Researcher: The binder covers a largely helical surface of a bacterial J domain-containing protein, where aromatic and aliphatic side chains lie among charged ones. It is an 88-residue minibinder with three helices.

Target: MNSAEPTANPLLAPLLALLRQASGSYKVHELLAELRRQELIPPLPGDEQQQLFRLNFLIMNALYQLQAELHDEGWWLLISTLDIRLEPLAPRNTASALAQGEALRSYYLDWQVFWQTDREEVEALLGSFWRACERDEHRAEALTLFALPTGAGPDAIRRRWRELALQHHPDRGGDADTFIRLRWAWEHLKTAK

Starting binder: MDEEVKEEIRRLRREFRKQLREIARMRKRVKRNGDDDDDSRDILTFLEVALINIFIEFRIFSDDGGDDDADDEIEEIFREIADDFDDR

Computed backbone of the complex, before any changes:
């Protein structure tokens, strides 16, 4: 109730204009790109990822507000991450909006979510996913450093690590930079299933 | 919770995994090209926005399923996706 809710969502008018001009559908990032090109995005607090989270919230909040207004005008606004478009209102459109749409609508219409987003929470969610993906991106490089084929199993990898670690260990006269690269490779390969 | 609700939750979890795998594959393709132009940045922005929306939907749907350990479930899905990439 004592929320820092903005007086009005500044994206309502620009998004409505974009939706009425479109002959097809938008993805959310296409709306974001167009709003950036027209310099219509308000200043948002936080770092880059927090700002993106908040911008996504502003776009979705505006879309759900427009959905209600457009429904009264005989239009259904379909809202999903990959498919945002206006359709003439029909019984099928109304039925498809029910269960999942209501929960998401309630989430994005709640301004407390916009203000209470924690940088640490956003970073944890997004960062964990990208780190998992990058682990696989580094696997091929690590196997190349071990001179192993892409299908090498855990036992072959472990045997190769022991061999390379003994050969290149600085305590045995090995090159320290080479050993560091090999240890990096081992760290990526030892967590494989 | 009845059996039909449980089956729908399992279906949505499978769809959630499928979408995350596609996002990871698209990012890998963009990074492999090595371009730092406007088109590459737009695609990376798309992947971040898509990820945000998918996580929000998953957390909301998991709360409707009555599960308090959504973060643990997300980590399990991440491990499964990483394993899938190892399999190629």
């Amino acid at each position: 109730m004592n929320s820092a809710e903005p007086t009005a969502n500044p994206l309502l008018a620009p998004l409505l204009a974009l939706l009425r001009q479109a002959s097809g559908s938008y993805k959310v990032h296409e709306l974001l790109a167009e709003l950036r090109r027209q310099e219509l995005i308000p200043p948002l607090p936080g770092d880059e990822q927090q700002q993106l989270f908040r911008l996504n919230f502003l776009i979705m909040n505006a879309l759900y507000q427009l959905q209600a207004e457009l429904h009264d005008e005989g239009w259904w606004l379909l809202i999903s991450t990959l498919d945002i478009r206006l359709e003439p209102l029909a019984p099928r459109n109304t039925a498809s909006a029910l269960a999942q749409g209501e929960a998401l609508r309630s989430y994005y219409l709640d301004w407390q979510v916009f203000w209470q987003t924690d940088r640490e929470e956003v970073e944890a969610l997004l960062g964990s996913f990208w780190r998992a993906c990058e682990r696989d991106e580094h696997r091929a490089e690590a196997l190349t450093l071990f001179a192993l084929p892409t299908g090498a199993g855990p036992d072959a990898i472990r045997r190769r690590w022991r061999e390379l670690a003994l050969q290149h260990h600085p305590d045995r006269g090995g090159d320290a930079d080479t050993f560091i690269r090999l240890r990096w490779a081992w760290e990526h390969l030892k967590t494989a299933k | 919770m009845d059996e039909e609700v449980k089956e729908e939750i399992r279906r949505l979890r499978r769809e959630f995994r499928k979408q995350l795998r596609e996002i990871a594959r698209m990012r890998k393709r963009v990074k492999r090209n090595g371009d730092d132009d406007d088109d590459s940045r737009d695609i990376l922005t798309f992947l971040e926005v898509a990820l945000i929306n998918i996580f929000i939907e998953f957390r909301i749907f998991s709360d409707d399923g009555g599960d308090d350990d959504a973060d643990d479930e997300i980590e399990e899905i991440f491990r499964e996706i990483a394993d899938d990439f190892d399999d190629r």

How does it sit?

Modeller: All structures and outcomes here are computed predictions, so real binding may differ. The binder's second helix makes most of the contacts, reaching the target's Leu52, Tyr107, Leu126, Phe129 and Trp130, with the other helices alongside.

Researcher: What happens with E48Y and L51A, in the second helix?

Modeller: Predicted affinity falls, and the variant has no reliable placement. Binder Glu48 originally hydrogen-bonds to the target's Trp130, while Leu51 rests against the target's Leu126, Phe129 and Trp130. Alanine may leave a hollow and tyrosine may crowd its neighbours, but their effects cannot be separated.

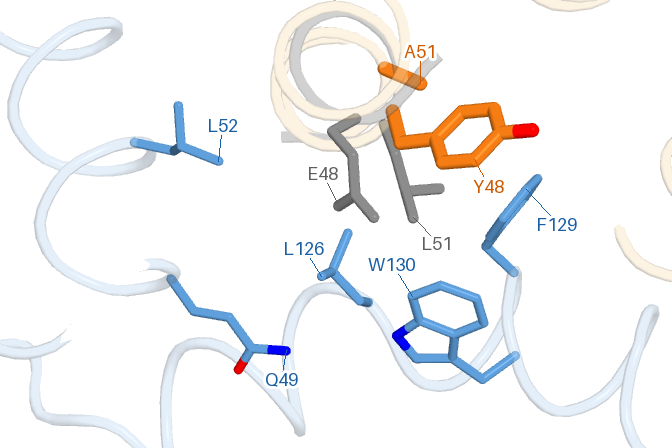
E48Y and L51A near target Leu52, Leu126, Phe129 and Trp130, with old side chains gray, new ones orange and target residues blue. Only one of the repeated predictions is pictured each time, with dashes for its possible hydrogen bonds; some don't hold up in repeat predictions, and the text doesn't count them.

Researcher: And V5E with I60V?

Modeller: The pair is predicted to be advantageous and becomes the running best. Position 5, in the first helix, has no lasting target contact either way. The smaller Val60 keeps isoleucine's contacts with the target's Ala103, Leu104 and Tyr107, and binder Phe61 now reaches Leu104. The fit may be closer, though neither replacement can take the credit alone.

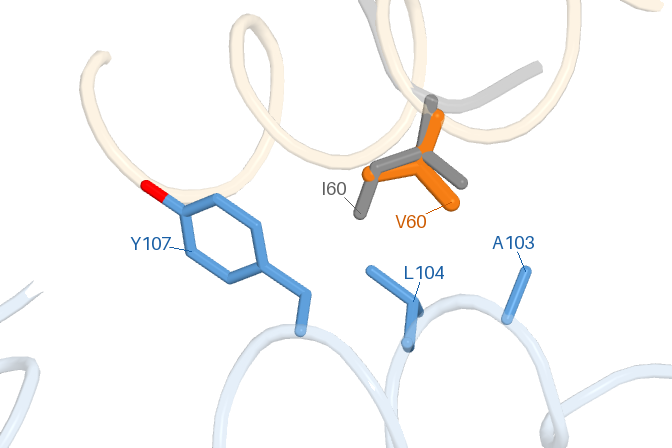
I60V beside target Ala103, Leu104 and Tyr107.

Researcher: What about R27N and L51K?

Modeller: They are predicted to be severely damaging, leaving the binding position uncertain. In the running best, first-helix Arg27 lies against the target's Trp130 and forms salt bridges with its Glu134 and Glu137. Asparagine lacks that reach and charge, while Lys51 would bring a charge into a nonpolar patch. Both plausibly contribute.

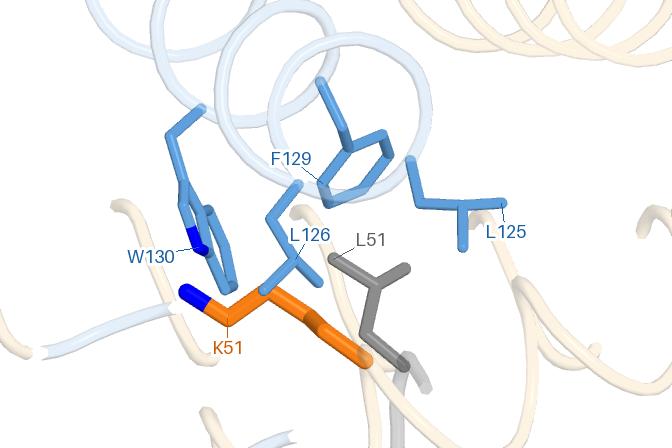
L51K, laid onto the earlier pose, near target Leu125, Leu126, Phe129 and Trp130.

Researcher: How do R27H and E57L fare?

Modeller: Predicted affinity drops. His27 still touches the target's Trp130 but loses the salt bridges, and binder Ile23 leaves that ring. Second-helix Leu57 meets the target's Leu104, as glutamate does. The lost charge pairing is a possible cause.

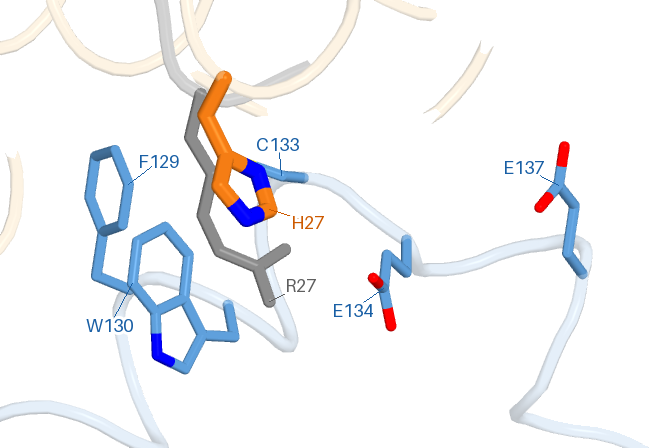
R27H near target Trp130, Glu134 and Glu137.

Researcher: What does L51M do alone?

Modeller: It is predicted to diminish binding. Methionine retains the target's Phe129 but gives up Leu126 and Trp130, and binder Phe55 also loses Phe129. Being nonpolar seems insufficient here: leucine's branched shape probably fills the space better.

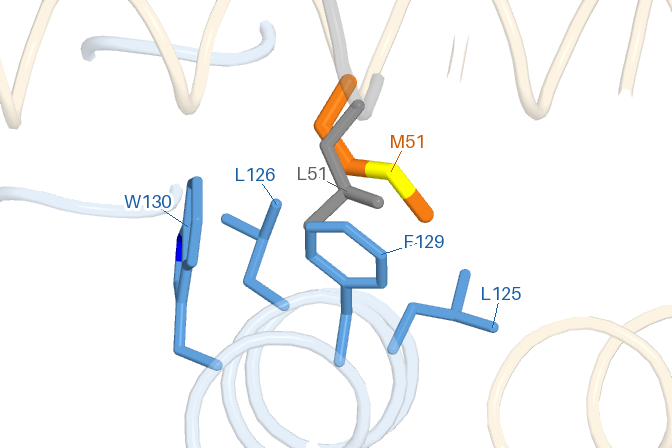
L51M among target Leu125, Leu126, Phe129 and Trp130.

Researcher: Take I23F with A50V, in the first and second helices.

Modeller: This trial is predicted to be damaging. Ile23 touches the target's Phe129 and Trp130, whereas Phe23 finds no stable partner. Val50 reaches the target's His29, but the binder shifts and its Arg27 loses the bridge to target Glu134. The added bulk may displace the helices.

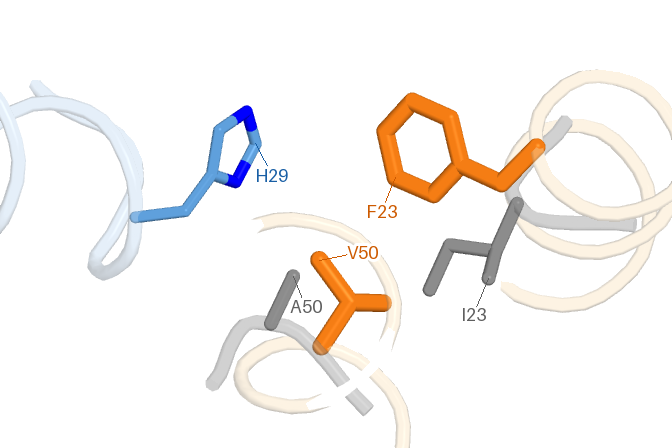
I23F and A50V with target His29, the old binder laid onto the new pose.

Researcher: And E48Q with V60H?

Modeller: Predicted affinity falls as the binder moves. Gln48 trades the target's Leu52 and Trp130, hydrogen bond included, for Leu126. His60 keeps only the target's Ala103, losing Leu104 and Tyr107. A polar ring may suit that nonpolar site poorly, though either replacement could be responsible.

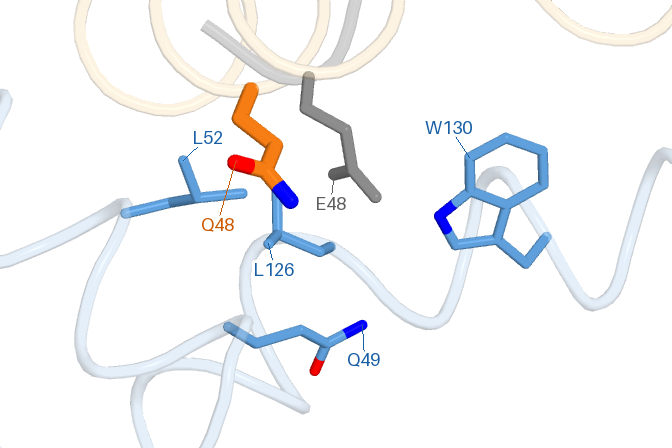
E48Q near target Leu52, Leu126 and Trp130.

Researcher: What about L47I, in the second helix?

Modeller: It is predicted to weaken binding. Both side chains touch the target's Trp130, though binder Ile23 loses that contact. Leucine's shape may fit better, but the contacts explain little.

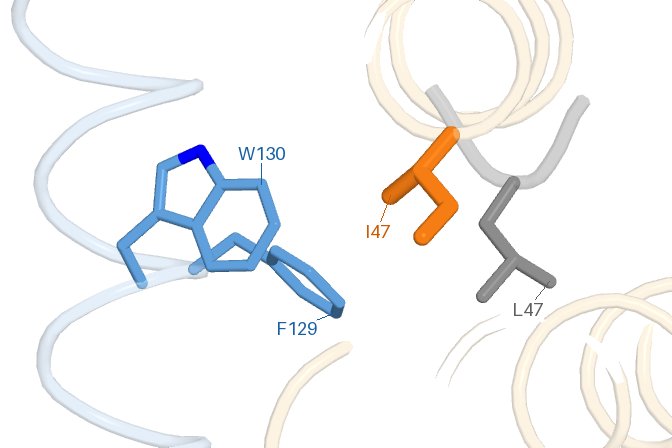
L47I beside target Phe129 and Trp130.

Researcher: How about N53D and E57Q, along the same helix?

Modeller: Predicted affinity declines. Asn53 hydrogen-bonds to the target's Asn56 and Tyr108. Asp53 keeps Tyr108 but swaps Asn56 for Thr81, to which binder Gln57 also bonds. Binder Val49 meanwhile loses the target's Val28. New hydrogen bonds need not pay, perhaps because sheltering aspartate's charge from water is costly.

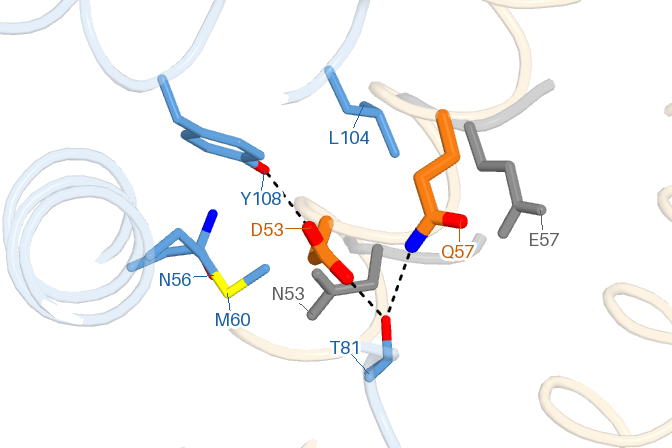
N53D and E57Q near target Asn56, Thr81, Leu104 and Tyr108.

Researcher: And L47Y?

Modeller: The replacement is predicted to be damaging. Tyrosine loses leucine's contact with the target's Trp130, and binder Leu51, Phe55 and Ile56 lose the target's Trp130, Phe129 and Phe53, respectively. A poor fit here seems to disturb packing along the helix.

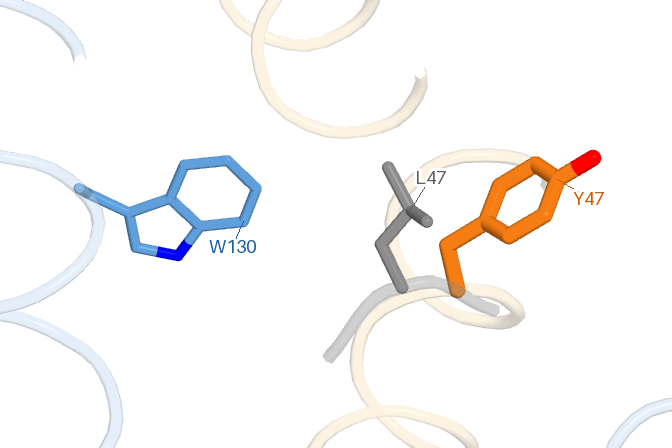
L47Y near target Trp130.

Researcher: What comes of E48L with F55Y?

Modeller: They are predicted to diminish binding, and the pose changes. Leu48 touches the target's Leu126 and Trp130 but cannot make glutamate's hydrogen bond. Second-helix Tyr55 keeps the target's Leu125 and loses Phe129. The missing bond or the added hydroxyl could each matter.

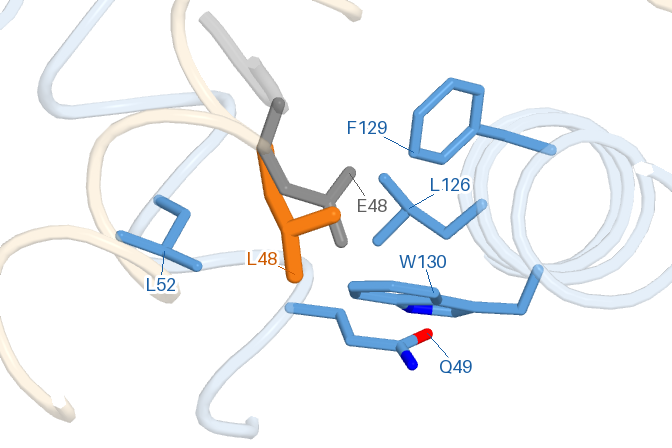
E48L near target Leu52, Leu126, Phe129 and Trp130.

Researcher: What about I23F together with R27F?

Modeller: Predicted affinity goes down. Phe23 leaves the target's Phe129 and Trp130 for Leu82. Phe27 reaches the target's Phe129 but forfeits arginine's salt bridges and Trp130 contact. Binder Leu51 also loses target Leu126, so the rings seem to rearrange the packing without improving it.

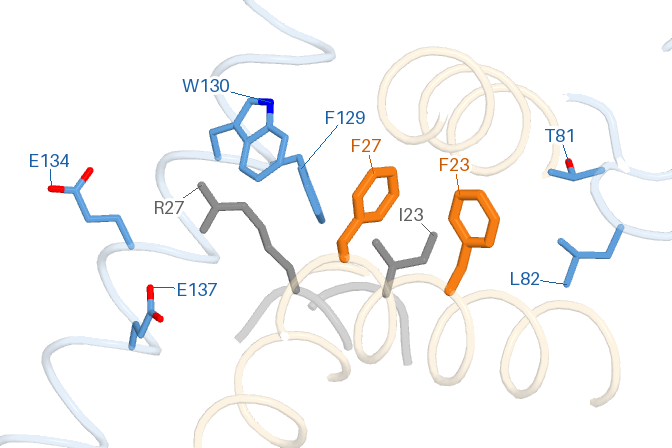
R27F and I23F near target Leu82, Phe129, Trp130, Glu134 and Glu137.

Researcher: And F46E, in the second helix?

Modeller: Predicted affinity rises sharply, making this the running best. Phe46 lies against the target's His29 and Leu82. Glutamate keeps His29, adds Leu32 and Ala33, and forms a salt bridge with the target's Arg36, while binder Gln19 and Glu22 take over Leu82. Its carbon stem probably supplies packing while its tip complements the positive charge. Binder Ile23 loses target Trp130 here too, so that contact appears dispensable.

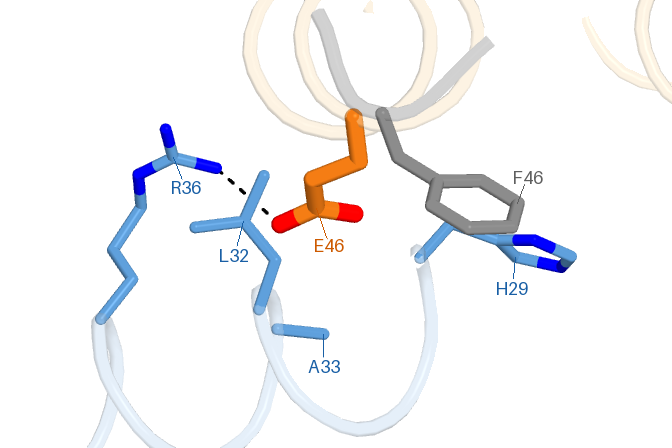
F46E with target His29, Leu32, Ala33 and Arg36, the old binder laid onto the new pose.

Researcher: What does Q19E do in the first helix?

Modeller: It is predicted to be tolerated, with little change, and is not carried forward. Both side chains rest on the target's Leu82, a contact that presumably depends more on their similar shape than on charge.

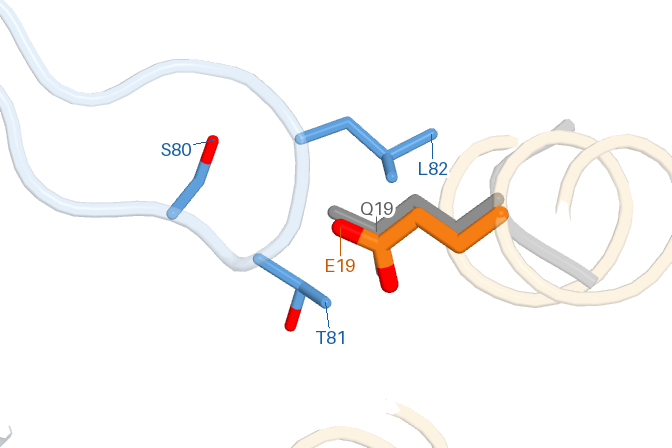
Q19E beside target Ser80, Thr81 and Leu82.

Researcher: And A50S with D87N?

Modeller: Predicted affinity stays about level, so the running best stands. Ala50 only grazes the target's His29, whereas serine hydrogen-bonds to it, backbone included. Position 87, in the third helix, has no persistent contact either way. The new bonds may merely replace bonds to water.

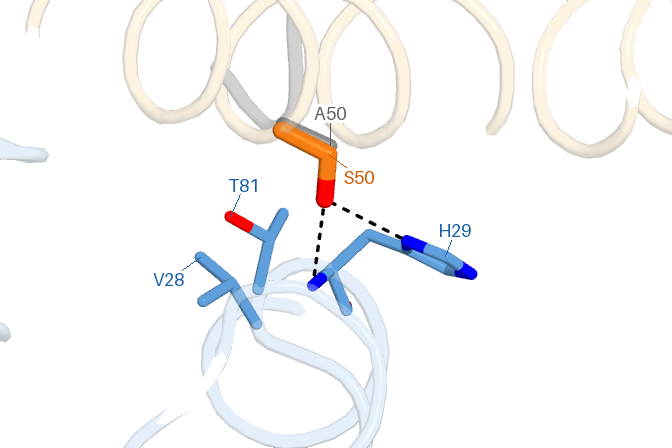
A50S near target Val28, His29 and Thr81.

Researcher: How do I54E and F55Y fare?

Modeller: They are predicted to diminish binding greatly. Glu54 loses isoleucine's contact with the target's Thr81. Phe55 now nestles among the target's Val122, Leu125, Leu126 and Phe129, and tyrosine abandons them for Phe53. Both trials containing Tyr55 lose its Phe129 contact, suggesting that a hydroxyl is unwelcome, although neither isolates it.

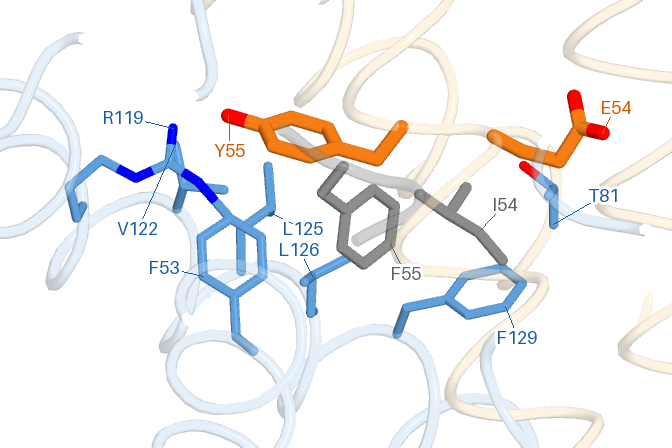
F55Y and I54E near target Phe53, Thr81, Val122, Leu125, Leu126 and Phe129.

Researcher: What about A82V, in the third helix?

Modeller: Predicted affinity is essentially unchanged, and it is not kept. Valine settles against the target's Ala132, which alanine only brushes, and binder Asp86 gains a salt bridge to target Arg139. Binder Phe55 loses target Val122, however, perhaps cancelling the gains.

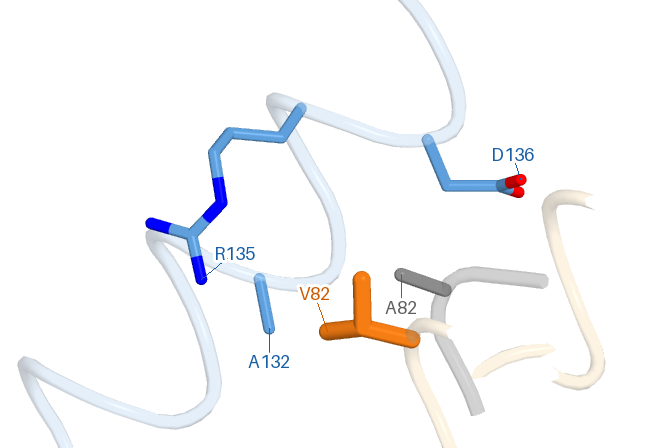
A82V near target Ala132, Arg135 and Asp136.

Researcher: And A24V with F78I, in the first and third helices?

Modeller: Together they are predicted to boost binding, and both are kept. Val24 packs against the target's Phe129, which alanine scarcely reaches. Phe78 touches the target's Ser128 and Phe129, whereas Ile78 covers Phe129, Ala132, Cys133 and Asp136. These branched side chains probably fit the target's helix more closely, though their shares are unknown. Binder Arg27 loses its bridge to target Glu137, so that pairing seems optional.

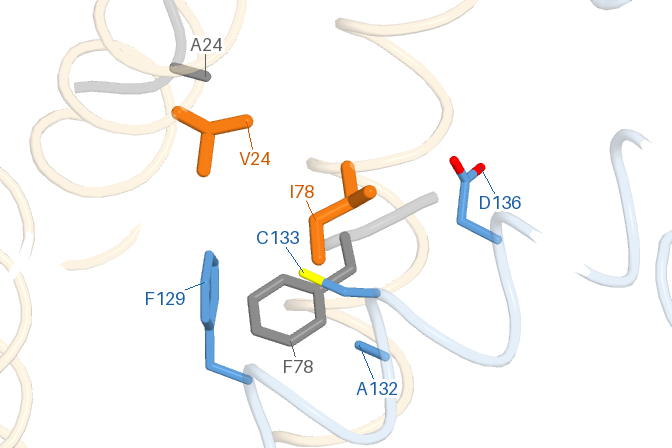
F78I and A24V with target Phe129, Ala132, Cys133 and Asp136, the old binder laid onto the new pose.

Researcher: Which design is best overall?

Modeller: This last one, carrying V5E, A24V, F46E, I60V and F78I. Its interface is confidently modelled, and its predicted affinity is far above that of the starting binder.

Final binder: MDEEEKEEIRRLRREFRKQLREIVRMRKRVKRNGDDDDDSRDILTELEVALINIFIEFRVFSDDGGDDDADDEIEEIIREIADDFDDR

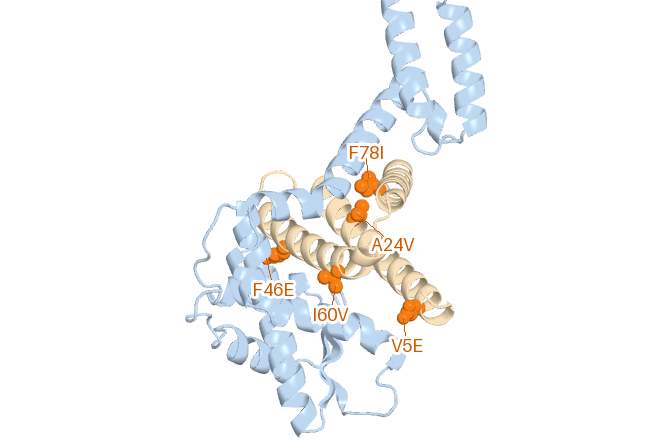
The final complex, with the target pale blue, the binder pale orange and side chains that differ from the start as orange spheres.

Researcher: What does this target want from a binder?

Modeller: The predictions favor a closely fitted nonpolar core. Binder Leu51, Ile52 and Phe55 cover the target's Leu125, Leu126 and Phe129, with aliphatic residues at binder positions 20, 24 and 78 also surrounding Phe129. Binder Ile56 and Val60 cover the patch around target Tyr107.

Among charged positions, the clearest preference is glutamate at binder position 46, facing target Arg36. The predictions also favor retaining binder Leu47, Arg27 and Glu48 beside target Trp130, and Asn53 for hydrogen bonding, although only Leu47 among these is replaced in isolation.

They disfavor reshaping the leucines at 47 and 51 and, on evidence from paired replacements, aromatic bulk at 23 or added polarity at 54, 55 and 60. Extra hydrogen bonds or salt bridges alone do not guarantee higher predicted affinity.